Biochemist: The target is a DUF5329 domain-containing protein from Paracoccus: MSAMKPAALALLVALAHPAQAEAPPPVVAQEIEALLDSIESSGCRFNRNGTWYAAEKVRPHLQTKLDYIAKRGKLTSTEQFIDLAASKSSVSGKPYLIQCGSDPEQASRAWLLQKLKALRS

The starting nanobody, numbered sequentially rather than by an antibody scheme, is: QVQLVESGGGLVQAGDSLRLSCAASGRTSSVFLMGWFRQAPGKERERVASINRVTGSTDYADSVKGRFTISRDNAKRTLYLQMNTLKPEDTAVYYCAAKDLNNRLYWGQGTQVTVSS

Here is the predicted structure of the unmutated complex.
Amino acid sequence: MSAMKPAALALLVALAHPAQAEAPPPVVAQEIEALLDSIESSGCRFNRNGTWYAAEKVRPHLQTKLDYIAKRGKLTSTEQFIDLAASKSSVSGKPYLIQCGSDPEQASRAWLLQKLKALRS
Amino acid sequence: QVQLVESGGGLVQAGDSLRLSCAASGRTSSVFLMGWFRQAPGKERERVASINRVTGSTDYADSVKGRFTISRDNAKRTLYLQMNTLKPEDTAVYYCAAKDLNNRLYWGQGTQVTVSS
């Protein structure tokens, strides 16, 4: 009669207890949400690697990146999120672009930083 | 895409208090700044108070500082203006306003506040 020990069960529990990834500060989470919502409601289109996407398609794509970045590491500022997720392709190095109405296209990074400045004013 | 509906106005005596409410609906997620404006007959609409929904920062017109308090309930998507020590010169139509990050400005229909001496 071999005792399947509580140690085997404790090992499974210990392996199943990853420390919760550190959530971003509440203000950073709120700023990011506001920026993603402003993209979604902007009426603009977003260029990634030469292809233009409607704002409504961009919002969930950036949400997926946010979820990934937050789970893998410490996200400590909104600027960090903008740089990691919304500024340029990590594959091609090409900057992401945005175009709103009849305005000239511009870098997504610059557009988002302007919105962030407005949000903080 | 944002609808604002004010309530709580009425006729009161000088020195009384009132609380105005503004229910927000629609695409409110990118609204970052909300506030109260008022317009007395024959005068231009003026800002009374504002609140940043993300930072919580508030600002008040000098004429209402110490008497009026702006606040919000994000769960109910409702903005409040607590108006204490009301004066006849506070008589106006009070409007709720919201500004989103795409520079769109939204207005409610207004609620009348009348303060008799």

Where do they meet?

Structural biologist: Mainly along two helical stretches of the target, one around Asp37 and Ser38, the other around Lys115 and Leu119. All the structures and binding effects here come from computation, not measurement.

Biochemist: Does Asn102Lys, in CDR3, reduce the nanobody's predicted affinity?

Structural biologist: Yes, sharply. Asn102 hydrogen-bonds to the target's Ser41 and Ser38 backbone and rests against Ser42. With lysine, no reliable pose emerges. A long, charged chain probably cannot replace the short amide among these serines.

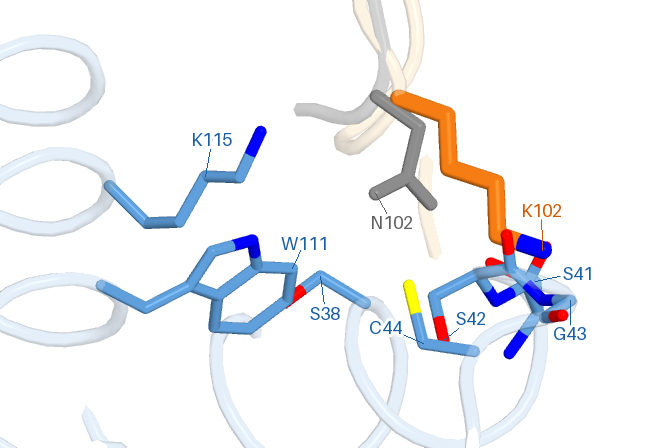
Asn102Lys laid onto the earlier pose, with the old side chain gray, the new one orange and target residues, including Ser38, Ser41 and Ser42, blue. Only one of the repeated predictions is pictured each time, with dashes for its possible hydrogen bonds; some don't hold up in repeat predictions, and the text doesn't count them.

Biochemist: Does Asn52Ser, in CDR2, enhance binding?

Structural biologist: No, predicted binding is essentially unaltered. Asparagine hydrogen-bonds to the backbone of target Leu119, and serine to that of Ser121, apparently an even trade. We keep the starting design.

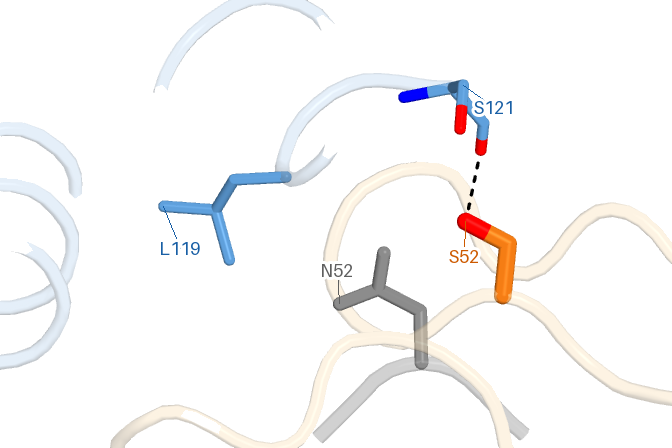
Asn52Ser beside target Leu119 and Ser121.

Biochemist: What's the effect of Asn52Glu?

Structural biologist: Negative, and strongly so in the prediction. The design has no dependable pose. Unlike asparagine or serine, charged glutamate cannot donate a side-chain hydrogen bond to a backbone carbonyl, which may be the trouble.

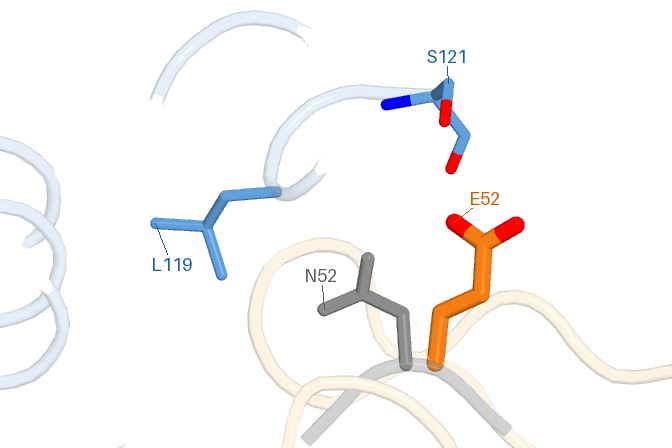
Asn52Glu beside target Leu119 and Ser121.

Biochemist: Is Ser29His, in CDR1, better, worse or the same?

Structural biologist: About the same, as modelled. Histidine gives up serine's hydrogen bond to target Asp37 but lies against both Asp37 and Glu33, which may compensate.

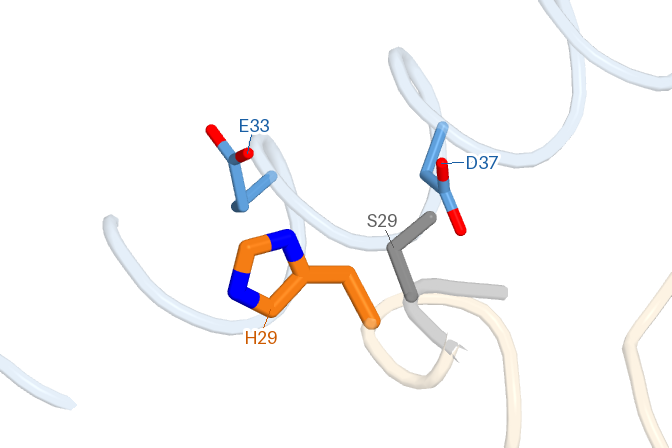
Ser29His with target Glu33 and Asp37.

Biochemist: Does Ser29Ala leave binding unchanged?

Structural biologist: No, predicted binding goes up. Alanine also loses the hydrogen bond while still touching target Asp37, but the nanobody's Ser30 now bonds to that aspartate through both backbone and side chain. The methyl group may let the loop settle more favorably. This design becomes the current lead.

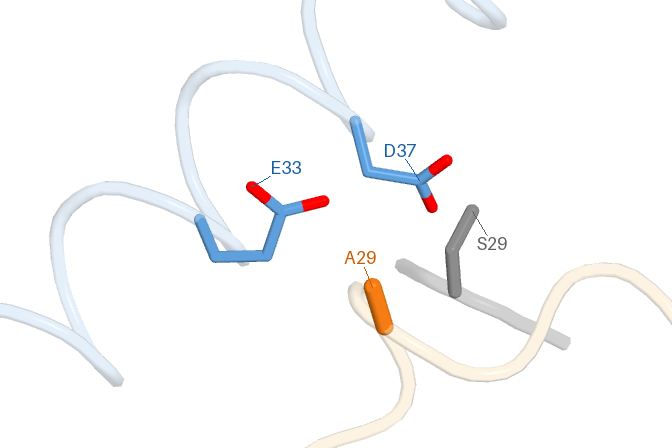
Ser29Ala with target Glu33 and Asp37.

Biochemist: Is Leu101Glu, in CDR3, likely to hurt the interaction?

Structural biologist: Yes, it likely hurts badly. Leu101 nestles among the target's Ala34, Ser38, Lys115 and Leu119, spanning both helices, and its backbone hydrogen-bonds to Lys115. Glutamate yields no trustworthy pose, plausibly because burying a charge in this largely nonpolar patch is costly.

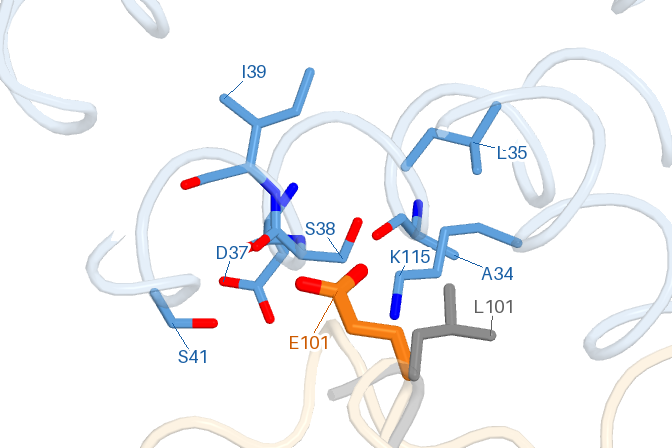
Leu101Glu laid onto the earlier pose, near target Ala34, Ser38 and Lys115.

Biochemist: Does Ser30Tyr, in CDR1, reduce affinity?

Structural biologist: Yes, the predicted drop is large. Tyrosine touches target Asp37 and Ser41 but loses serine's hydrogen bonds to Asp37. The nanobody's Arg27 and Ala29 also let go of Asp37, and its Asn52 loses a bond to target Ser121. The bulky ring seems to unseat the loop.

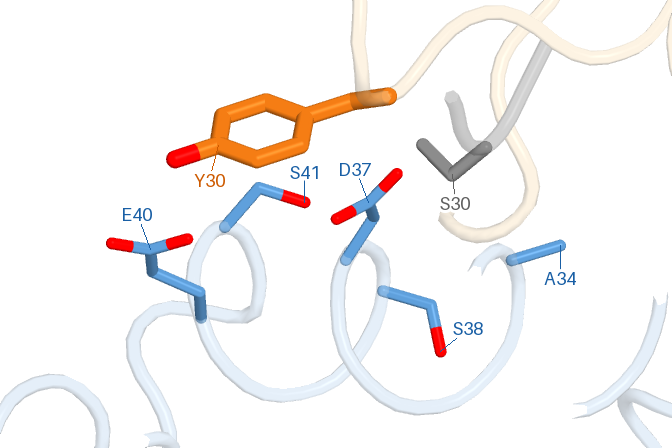
Ser30Tyr with target Asp37, Ser38 and Ser41.

Biochemist: Does Leu101Val enhance binding?

Structural biologist: No, it greatly reduces modelled binding. Valine stays against the target's Lys115 and Leu119 and adds Ala118, but no longer reaches Ala34 or Ser38. Despite some new contacts elsewhere, the nanobody's Arg27 loses its salt bridge to target Asp37, and Ser30 its hydrogen bonds there. Valine appears too short to span the helices.

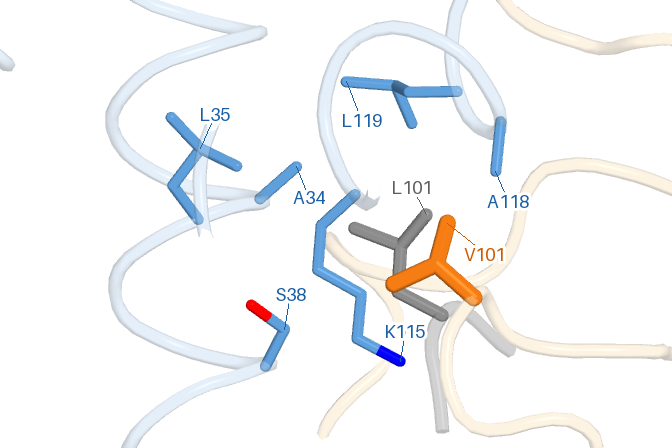
Leu101Val among target Ala34, Ser38, Lys115, Ala118 and Leu119.

Biochemist: And the effect of Ser57Arg, in CDR2?

Structural biologist: Positive, by prediction. Serine makes no lasting contact, whereas arginine hydrogen-bonds to the backbone of target Arg120 and Ser121. Its length and hydrogen-bond donors probably suit the exposed end of that helix. It joins Ala29 in the current lead.

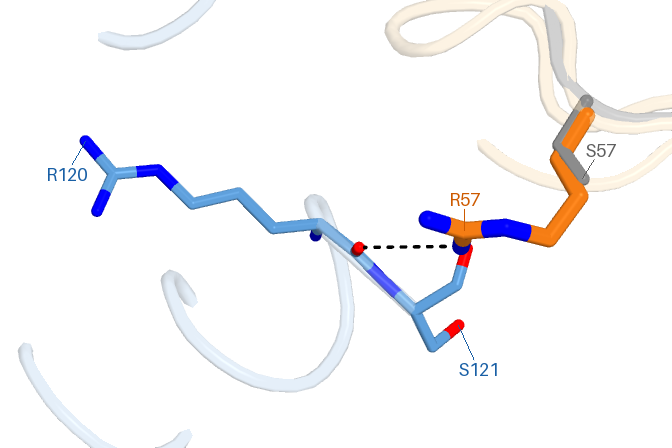
Ser57Arg with target Arg120 and Ser121.

Biochemist: How does Arg57Gln compare with the current lead?

Structural biologist: It is predicted to be worse. Glutamine only grazes target Ser121, and the backbone bonds disappear. Polarity alone seems insufficient without arginine's reach or charge.

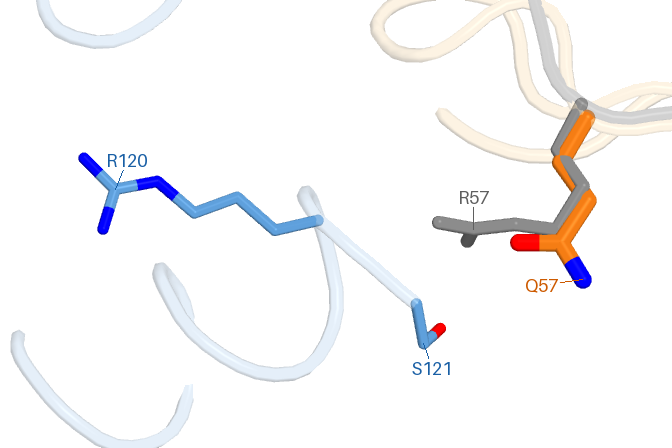
Arg57Gln with target Arg120 and Ser121.

Biochemist: Does Asn52Trp leave binding unchanged?

Structural biologist: No, computed binding goes down. In the current lead, Asn52 bonds to the backbone of target Leu119 and Ser121. Tryptophan contacts and hydrogen-bonds to Ser121 alone. The nanobody's Val54 replaces Thr55 against target Arg120, and its Arg57 loses the bond to Ser121, suggesting that the ring crowds its neighbors.

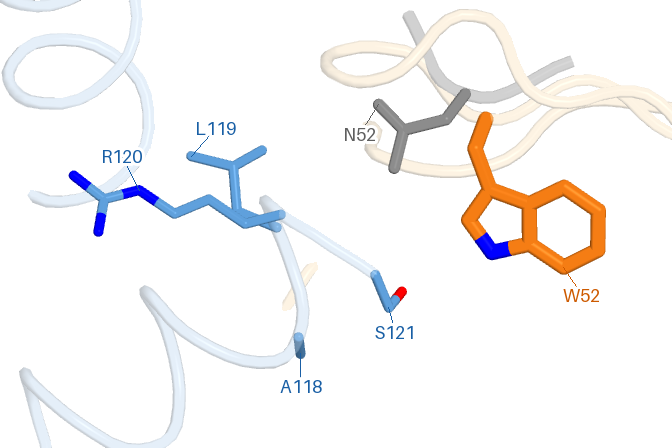
Asn52Trp with target Leu119, Arg120 and Ser121.

Biochemist: Would Arg27His, in CDR1, hurt the interaction?

Structural biologist: Yes, that is the prediction. Arginine forms salt bridges with target Asp37 and Glu40, while the shorter, mostly neutral histidine manages only a hydrogen bond to Asp37. Pairing with those acids apparently outweighs any repulsion from the target's nearby Arg59.

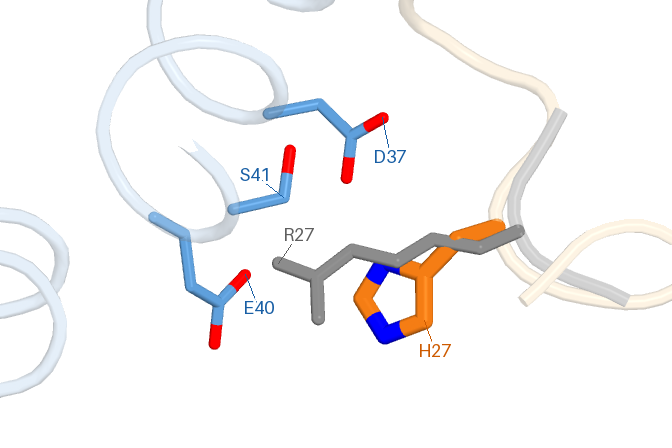
Arg27His with target Asp37 and Glu40.

Biochemist: Does Ala29Met lower affinity?

Structural biologist: Yes, predicted affinity falls steeply. Methionine keeps alanine's contact with target Asp37 and adds Glu33. Histidine touched the same residues and was tolerated in the starting design, so neither contacts nor size alone explain the loss.

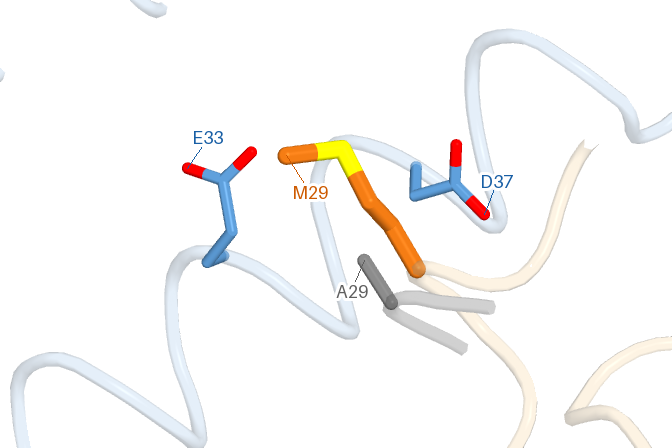
Ala29Met with target Glu33 and Asp37.

Biochemist: Does Phe32Tyr, in CDR1, improve binding?

Structural biologist: No, modelled binding is much the same. Both rings lie against target Ala118 and Leu119, and the hydroxyl finds no partner on the target. Phenylalanine stays.

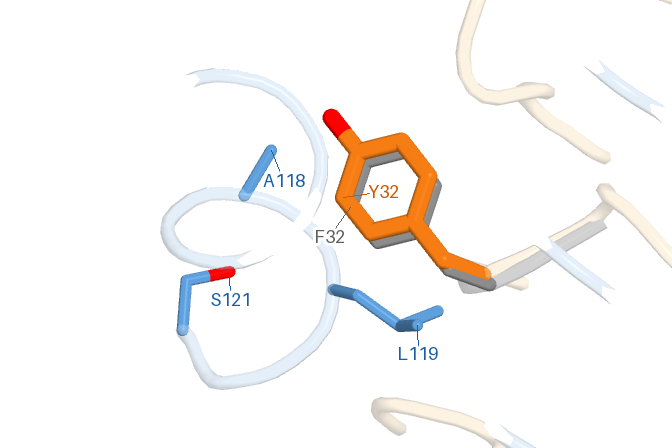
Phe32Tyr against target Ala118 and Leu119.

Biochemist: What does Ser30His do?

Structural biologist: Its predicted effect is negative. Histidine keeps serine's hydrogen bonds to target Asp37, adds one to Ser41 and touches Ala34, so the contacts don't account for this. As with tyrosine, a ring may fit awkwardly here.

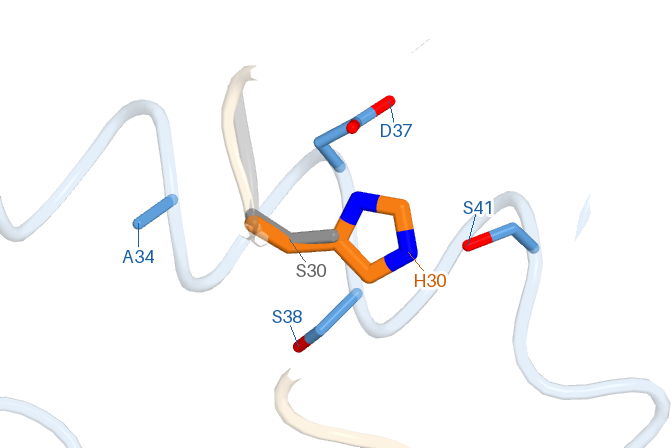
Ser30His with target Ala34, Asp37, Ser38 and Ser41.

Biochemist: Is Phe32Ile better, worse or the same?

Structural biologist: Far worse, as computed. Isoleucine holds target Leu119 but loses Ala118. Although the nanobody's Ala29 gains contacts, its Arg27 and Ser30 lose a salt bridge and a hydrogen bond to target Asp37, and its Asn52 loses the bond to Leu119. A flat aromatic ring may support the surrounding loops in a way a branched chain cannot.

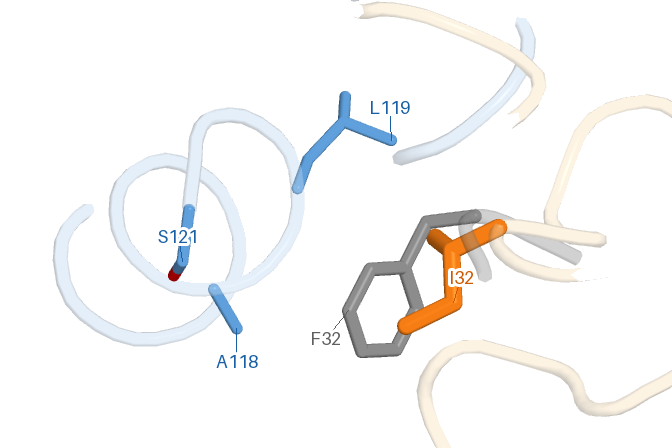
Phe32Ile against target Ala118 and Leu119.

Biochemist: Is binding unchanged by Ser30Ala?

Structural biologist: No, it is expected to weaken. Alanine still sits against target Asp37 and Ser38, and the nanobody's Ala29 picks up target Glu33, but the hydrogen bonds to Asp37 vanish. Smallness seems insufficient without the hydroxyl.

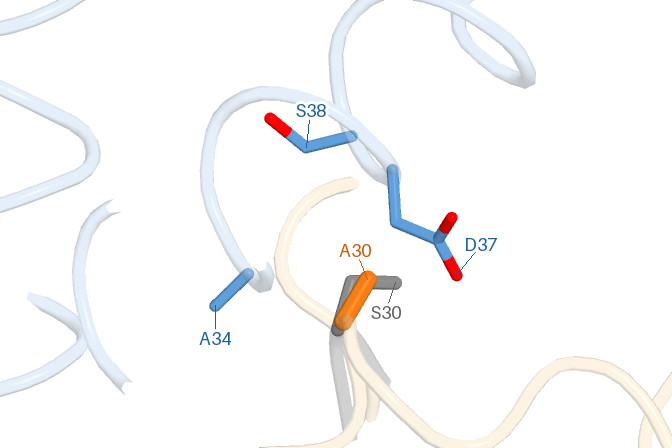
Ser30Ala with target Asp37 and Ser38.

Biochemist: Is Val54Met, in CDR2, likely to hurt?

Structural biologist: No, it should actually help, according to the prediction. Methionine keeps valine's contacts with target Gln30 and Leu119 and extends to Glu31. That extra packing seems to outweigh the nanobody's Arg57 losing its bond to target Ser121. This becomes the current lead.

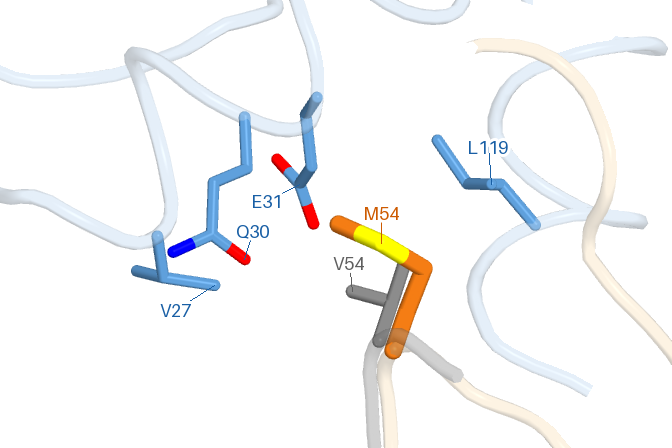
Val54Met with target Gln30, Glu31 and Leu119.

Biochemist: Which design is best overall?

Structural biologist: The one combining Ser29Ala, Val54Met and Ser57Arg. It has a confidently modelled interface and is predicted to bind far better than the start: QVQLVESGGGLVQAGDSLRLSCAASGRTASVFLMGWFRQAPGKERERVASINRMTGRTDYADSVKGRFTISRDNAKRTLYLQMNTLKPEDTAVYYCAAKDLNNRLYWGQGTQVTVSS

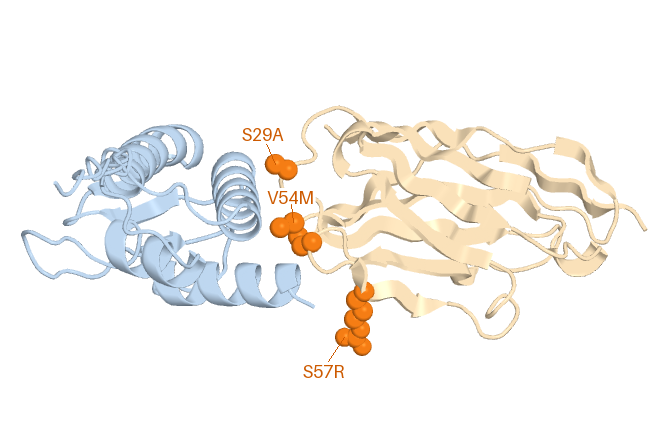
The final complex, with the target pale blue, the nanobody pale orange and side chains that differ from the start as orange spheres.

Biochemist: So what does this target want from a binder?

Structural biologist: The predictions favor three things. First, a polar grip on the target's Asp37 to Ser42 stretch. The nanobody's Arg27 pairs with the acids, its Ser30 hydrogen-bonds to Asp37, helped by alanine at 29, and its Asn102 engages the serines.

Second, well-fitted nonpolar side chains around target Leu119: leucine at nanobody position 101, phenylalanine or tyrosine at 32, and methionine at 54.

Third, hydrogen-bond donors for the backbone at the target's end. Asparagine or serine suits nanobody position 52. Arginine is favored at 57, although it makes no steady contact in the final model, so its role there is uncertain.

In the nanobody, the predictions argue against glutamate at 52 or 101, lysine at 102, rings at 30 or 52, and methionine at 29. They also disfavor shortening the side chains at 27, 57 or 101, or removing the hydroxyl at 30 or the ring at 32. Extra contacts alone do not ensure better predicted binding.